# Mutating a nanobody against Paracoccus SoxS

An aspartate with a second aspartate right beside it marks this site on SoxS from Paracoccus. The acidic pair shares a helix with hydrophobic residues, and an arginine-bearing loop follows.

Target sequence: MLALAVSAVPVGSAARAPADGIAPRGLALVMVDRAGCSFCDAWRREILPGYGAHAIGRALPLAVVPIDGPWPDGLVLDRAPQITPSFLILRDRVEIARLEGYPGARHFWAALDDLILAARPRGTG

Starting nanobody: QVQLVESGGGLVRTGGSLRLSCAASGSTSGIGIVKWYRQAPGLQREWIATITLSGRTYYASSVEGRFTGSRENEETVYLYLNNLEPEDTAVYYCEVRLLASGESYWGQGTQVTVSS

Backbone model:
């Protein structure tokens, strides 16, 4: 049986597919989607191709998770997502902010920027 | 060990301009959110500007229109001080929130002195 070598290959228009979806430490963005979600499709068309080139995208490695699962282990969320798309900003697998819905290409990055700014920093010093 | 270096302060005349910089060294991650503060002698430290991760900027009303923040790269942020007045004389500090850790650090400060 010939095993296919699975290498780290850029997925689609620049998004990377991490092994379990989310790094155990550091920042991440989880995009919660569902098949047939037109706003999810719009985001994939408008944002995803440039995600890795954007400063926020470099700071927040992307994982895409279906709303119905399977969900990566060890996430601590404020609540189960109810809307697609939803965007969960995680630090060390803990939700620190959430954007529910896709506000369009003109506003998406600014919305994330504002959420990151408003999130409480971990202690000073 | 992360070290922050503010630089660019100095003595200028009224109406002059300076560029302050805030740079991280020894960091394993880039600079995230940067906030600028200043402290004049005998006064409390005053927030004056915020530069976000994407480079958007927010200013205190006392400096809006005269000061401009910008992100040079993941390690360096600038604050341009234009049309300086004697009331701008202060020690200027940057506070940096690192990307991966979320921890905040302060620089040592850089003196700005505006003569009439």
């Amino acid at each position: 049986m010939l095993a296919l070598a699975v290498s780290a290959v850029p997925v689609g228009s620049a998004a990377r597919a991490p092994a379990d979806g989310i790094a155990p430490r550091g920042l991440a963005l989880v995009m919660v989607d569902r098949a047939g979600c037109s706003f999810c499709d719009a985001w994939r068309r408008e944002i995803l191709p440039g995600y890795g080139a954007h400063a926020i995208g470099r700071a927040l490695p992307l994982a895409v998770v279906p709303i119905d699962g399977p969900w990566p282990d060890g996430l601590v969320l404020d609540r189960a997502p109810q809307i697609t798309p939803s965007f969960l900003i995680l630090r060390d697998r803990v939700e620190i902010a959430r954007l529910e819905g896709y506000p369009g290409a003109r506003h998406f990055w600014a919305a994330l920027d504002d959420l990151i700014l408003a999130a409480r920093p971990r202690g000073t010093g | 060990q992360v070290q922050l270096v503010e630089s660019g302060g100095g003595l200028v005349r009224t109406g002059g301009s300076l560029r302050l910089s805030c740079a991280a060294s020894g960091s394993t991650s880039g600079i995230g959110i940067v906030k600028w503060y200043r402290q004049a002698p005998g006064l409390q430290r005053e927030w004056i500007a915020t530069i976000t991760l994407s480079g958007r900027t927010y200013y205190a009303s006392s400096v809006e229109g005269r000061f401009t923040g910008s992100r040079e790269n993941e390690e360096t942020v600038y604050l341009y001080l234009n049309n300086l007045e004697p009331e701008d004389t202060a020690v200027y500090y940057c506070e940096v929130r690192l990307l991966a850790s979320g921890e905040s650090y302060w620089g040592q400060g850089t003196q700005v002195t505006v003569s009439s």

Residues are numbered sequentially along each chain, with no antibody scheme. The binder's CDR2 initially meets the target's aspartates, D113 and D114, while CDR1 rests on I116 and L117 and CDR3 reaches the loop around P121.

Every structure and outcome here comes from computation, with no measurement behind it. Each step tests a mutation against the parent sequence, the best design up to that point.

## Step 1: I33->A

I33->A in CDR1 is expected to enhance affinity. Isoleucine lies against target I116 and L117, whereas alanine only grazes L117, and binder R97 loses its hydrogen bond to the I116 backbone. These losses do not explain the gain, though less crowding might. A33 joins the parent sequence.

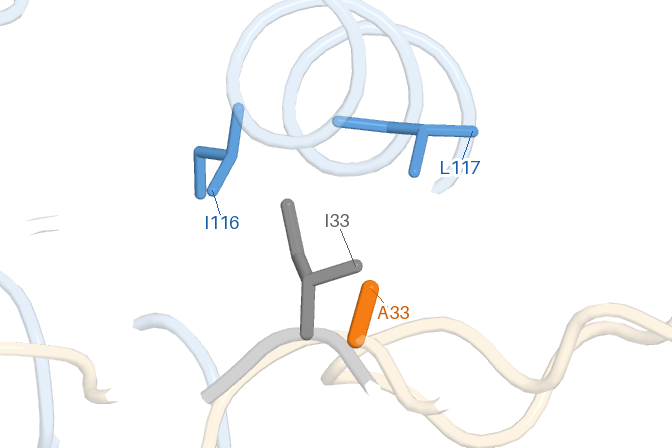
Binder I33->A, with the old side chain in gray, the new one in orange, and target I116 and L117 in blue. Dashes in these pictures mark polar contacts in a single prediction; the text counts only contacts that most of the models share.

## Step 2: G55->L

With G55->L in CDR2, the nanobody is predicted to bind worse, so glycine stays. Neither residue holds a lasting target contact, but other contacts shift: binder S54 leaves target I56, for example, while binder L53 gains target A55. Glycine may allow a loop shape that leucine disfavors.

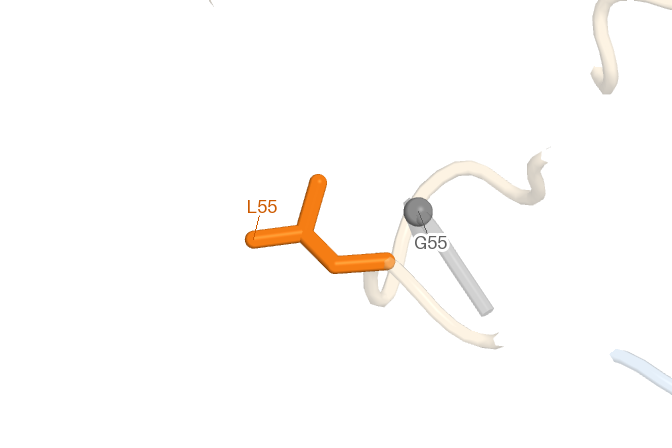
Binder G55->L, with no target residue near enough to draw.

## Step 3: S101->G

S101->G in CDR3 is predicted to destabilize the complex and is dropped. Both residues form a backbone-to-backbone hydrogen bond with target R122, so the contacts leave the loss unexplained.

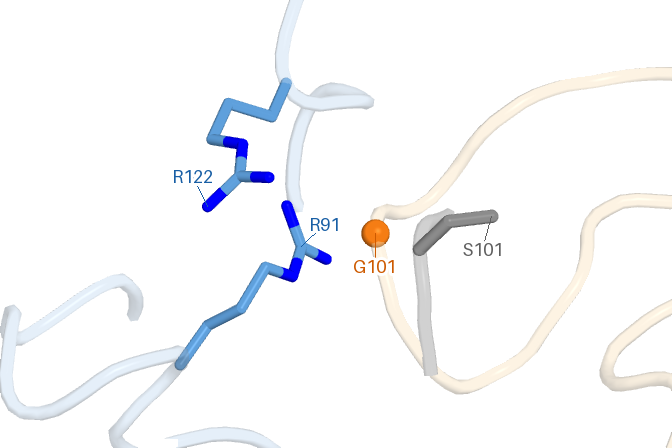
Binder S101->G near target R91 and R122.

## Step 4: R97->M

R97->M in CDR3 leaves predicted affinity about the same. Arginine hydrogen-bonds to the backbone of target L117 and A119, while methionine merely brushes I116. Those bonds may only just repay the cost of taking arginine out of water. The parent sequence keeps R97.

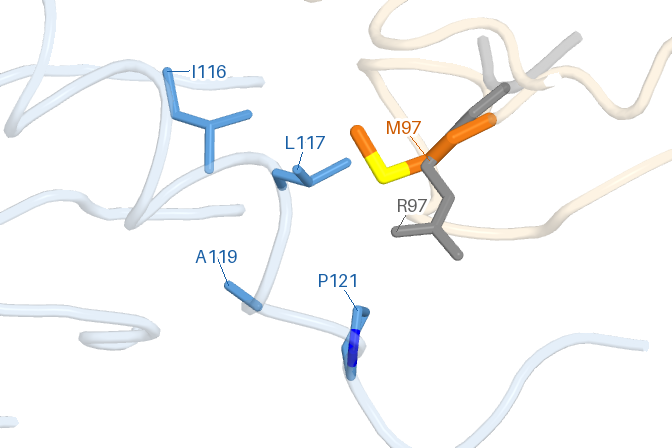
Binder R97->M with target I116, L117, A119 and P121.

## Step 5: S101->D

S101->D is predicted to stabilize the complex and is carried forward. The backbone bond to target R122 gives way to light contact with R91, P121 and R122. Elsewhere, binder L99 gains a backbone hydrogen bond to target R91, binder S54 settles against target D113, and binder T50 leaves target L117. A negative charge plausibly suits the nearby arginines, even without a salt bridge.

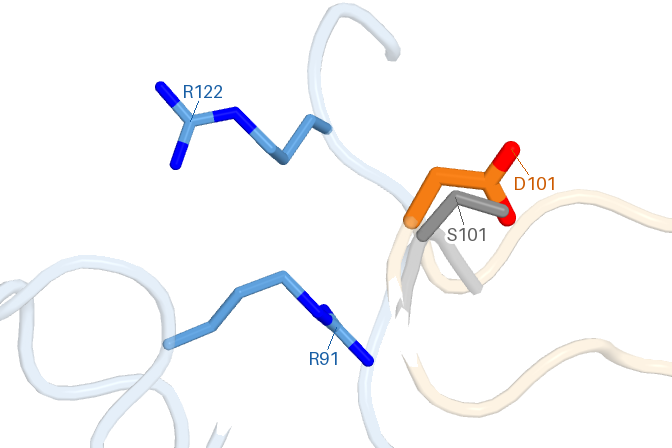
Binder S101->D beside target R91 and R122.

## Step 6: D101->W

D101->W is expected to reduce affinity sharply. Like aspartate, tryptophan only skims target R91 and R122, and the step 5 changes at binder T50 and S54 reverse. The large ring apparently offers nothing to replace the charge, and D101 remains.

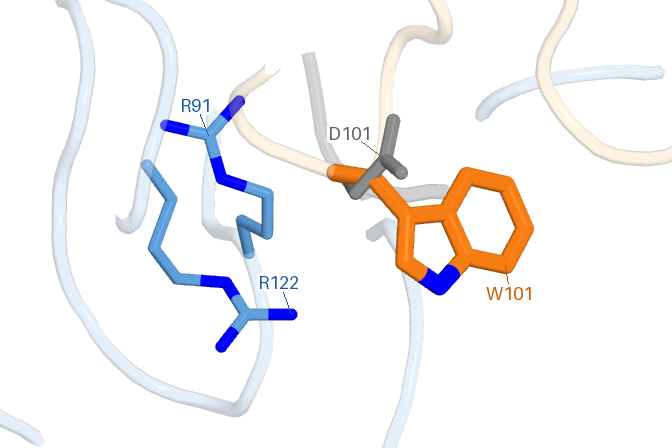
Binder D101->W beside target R91 and R122.

## Step 7: L99->E

L99->E in CDR3 is predicted to destabilize the complex severely and is discarded. Leucine nestles against target L27 while its backbone bonds to R91. The variant cannot be placed reliably, so its contacts are unknown, but burying a carboxylate among hydrophobic residues would be costly.

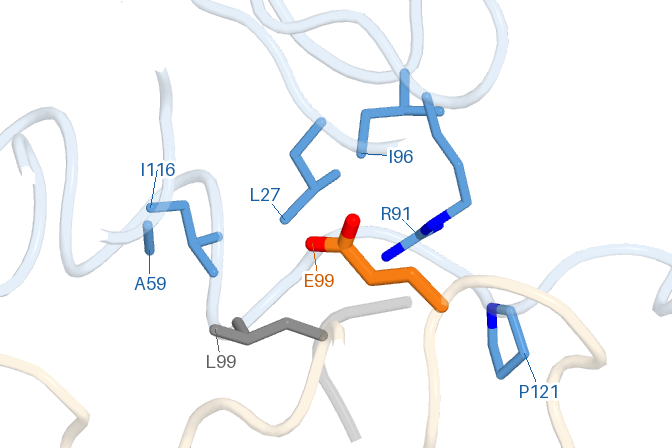
Binder L99->E laid onto the parent's pose, among target L27, A59, R91, I96, I116 and P121.

## Step 8: L53->R

After L53->R in CDR2, the design is predicted to bind far worse. Leucine contacts target I56 and I116 and bonds to D113 through its backbone, while the arginine variant has no dependable modelled arrangement. A long, charged side chain probably fits this nonpolar patch poorly. L53 is retained.

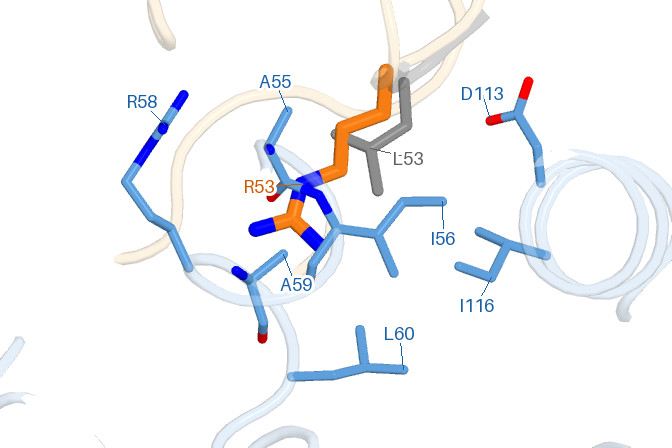
Binder L53->R overlaid on the parent's pose, with target residues including I56, D113 and I116.

## Step 9: G102->K

G102->K in CDR3 is expected to reduce affinity greatly and is not kept. Faint contacts with target R91 and P121 become faint contacts with R122 and G123, and binder L99 loses its bond to target R91. Lysine may distort the loop while adding positive charge near arginines.

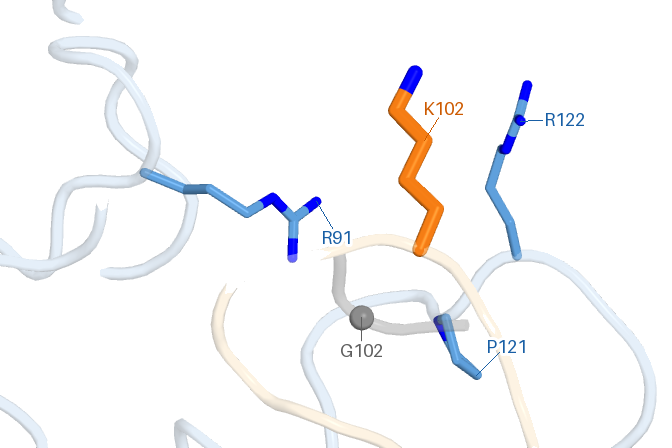
Binder G102->K near target R91, P121 and R122.

## Step 10: R56->H

R56->H in CDR2 is predicted to destabilize the complex, so arginine stays. It forms salt bridges with target D113 and D114 and hydrogen-bonds to the A110 backbone. Histidine preserves packing against A110 and hydrogen-bonds to D113, but it is mostly neutral, and the missing salt bridges likely account for the loss.

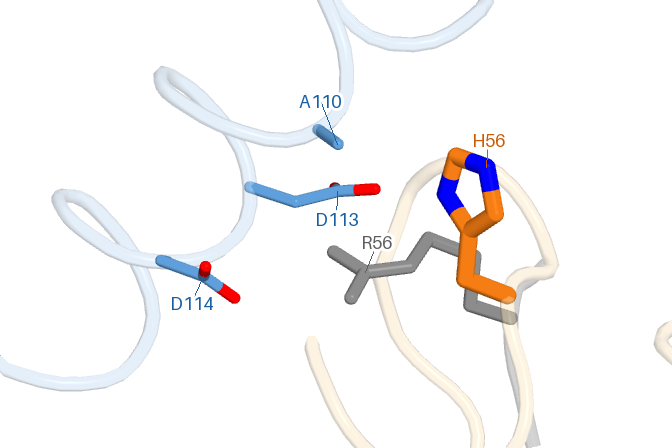
Binder R56->H with target A110, D113 and D114.

## Step 11: G102->D

The G102->D variant is predicted to bind worse and is set aside. Where glycine makes little contact, aspartate presses against target R91, P121 and R122, adding a salt bridge to R91 and a hydrogen bond to the R122 backbone. More contacts therefore need not mean a better design. Since both charges lose here, glycine's small size or backbone freedom may be what matters.

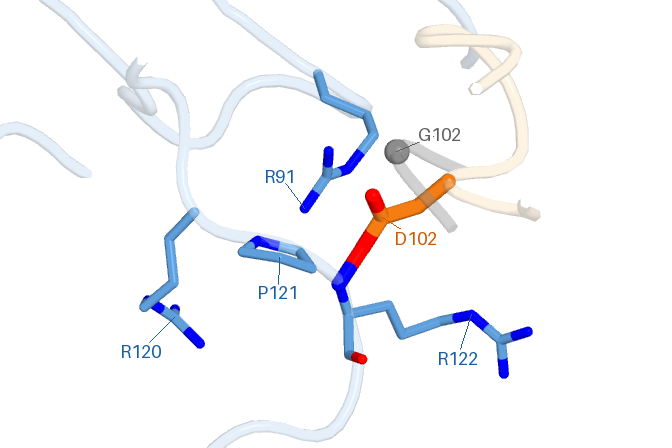
Binder G102->D with target R91, R120, P121 and R122.

## Step 12: S54->I

S54->I in CDR2 is expected to enhance affinity and enters the parent sequence. Both residues lie against target I56 and D113, but isoleucine gives up serine's hydrogen bonds to D113. A larger nonpolar surface next to I56 seems to outweigh them.

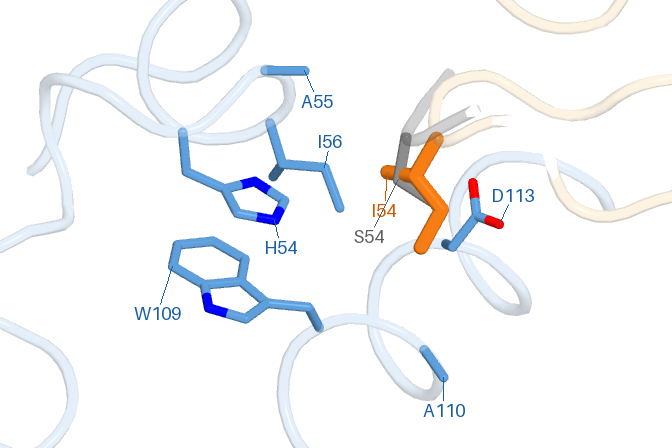
Binder S54->I among target H54, A55, I56, W109, A110 and D113.

## Step 13: E103->I

E103->I in CDR3 makes little difference to predicted stability. Glutamate rests on target P121 and isoleucine finds no consistent partner, which suggests this contact contributes little. E103 is left in place.

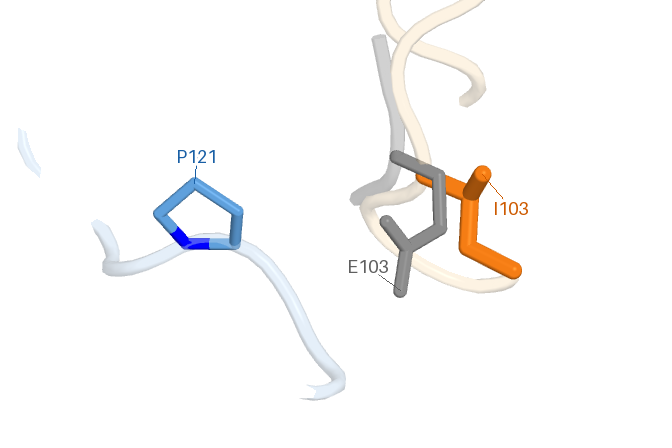
Binder E103->I near target P121.

## Step 14: L53->N

L53->N is predicted to destabilize the complex greatly and is rejected. The nanobody docks differently: leucine's contact with target I56 disappears, and asparagine sits against A110 and D114, hydrogen-bonding to both aspartates. Together with step 8, this suggests that a hydrophobic residue here helps orient the binder.

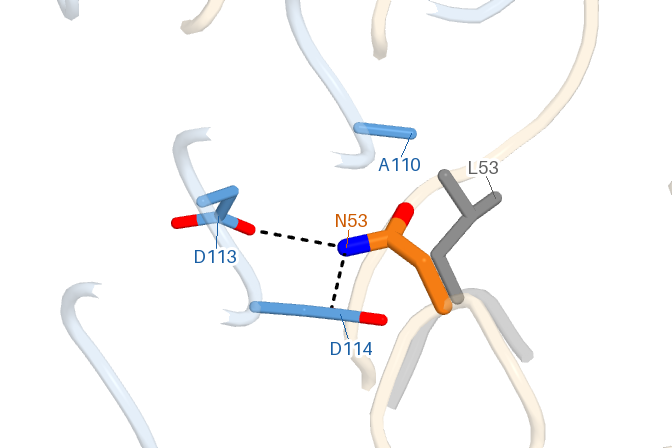
Binder L53->N with the old binder laid onto the new pose, beside target A110, D113 and D114.

## Step 15: L99->F

L99->F is expected to reduce affinity steeply, so leucine remains. Phenylalanine keeps the contact with target L27 and the backbone bond to R91, and also reaches L60 and I116. The contacts reveal no penalty, though the rigid ring may fit the space poorly.

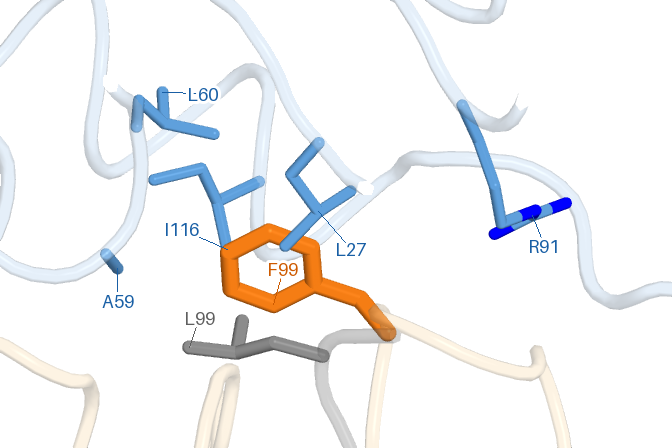
Binder L99->F among target L27, A59, L60, R91 and I116.

## Step 16: Y58->R

With Y58->R in CDR2, the nanobody is predicted to bind about as well as before. Tyrosine by now only brushes target D114 and L117, and arginine makes no persistent contact, so little appears to be at stake. Y58 stays.

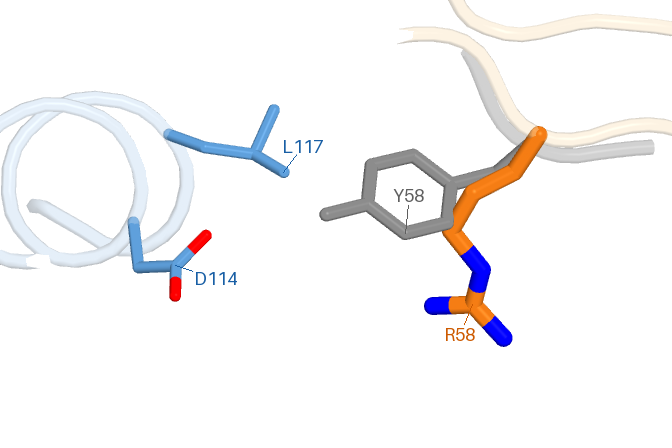
Binder Y58->R near target D114 and L117.

## Step 17: L99->Y

The L99->Y variant is predicted to bind much worse and is dropped. Tyrosine keeps target L27 and adds A59 but loses the backbone bond to R91, while binder Y58 gains a hydrogen bond to target D114. Phenylalanine fares poorly even with the R91 bond intact, so ring shape is the likelier shared problem.

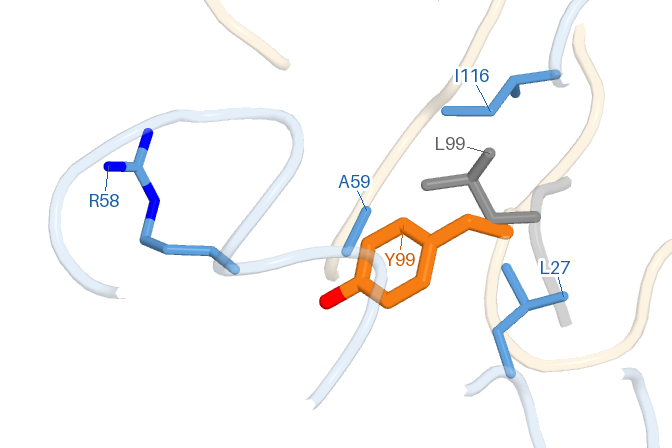
Binder L99->Y with target L27, R58, A59 and I116.

## Step 18: R56->E

R56->E is predicted to destabilize the complex severely, and R56 is kept. Arginine pairs with target D113 and D114, whereas the glutamate variant yields no trustworthy placement. Repulsion from the acidic pair is a likely cause, consistent with the milder loss from histidine.

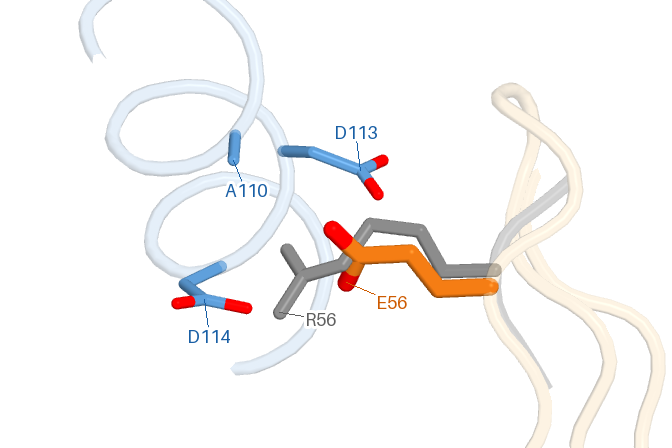
Binder R56->E superimposed on the parent's pose, with target A110, D113 and D114.

## The resulting design: I33->A/S54->I/S101->D

The best design overall carries I33->A/S54->I/S101->D. It is predicted to bind far better than the starting nanobody, with moderate confidence in the modelled interface.

Final sequence: QVQLVESGGGLVRTGGSLRLSCAASGSTSGIGAVKWYRQAPGLQREWIATITLIGRTYYASSVEGRFTGSRENEETVYLYLNNLEPEDTAVYYCEVRLLADGESYWGQGTQVTVSS

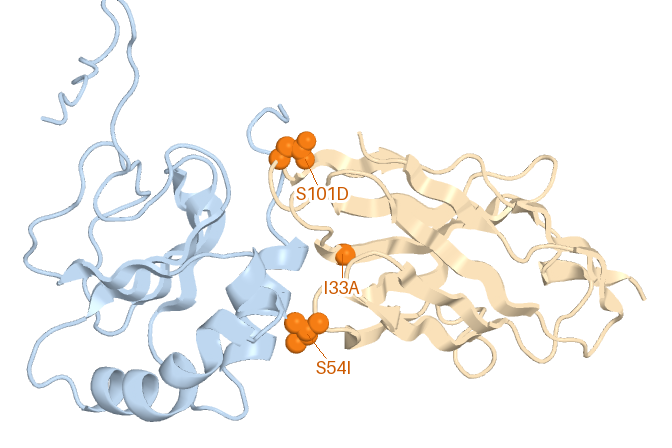
The final complex, with the target in pale blue, the binder in pale orange and the side chains changed from the start as orange spheres.

## What this target wants from a binder

The predictions favor an interface carried by CDR2 and CDR3. In CDR2, that means arginine at binder position 56 facing target D113 and D114, and aliphatic side chains at 53 and 54 against target I56. In CDR3, it means leucine at 99 against target L27, aspartate at 101 near the target's arginines, and glycine at 102. Alanine is preferred to isoleucine at 33, and glycine to leucine at 55.

Binder positions 58, 97 and 103 each tolerate the one substitution tried. Binder T52 hydrogen-bonds to target D113, and framework E74 forms a salt bridge with target R58, but neither is tested.

The predictions disfavor polar or charged residues at binder position 53, loss of the positive charge at 56, an acid or aromatic ring at 99, glycine or tryptophan at 101, and either charge at 102, even when the replacement makes more contacts.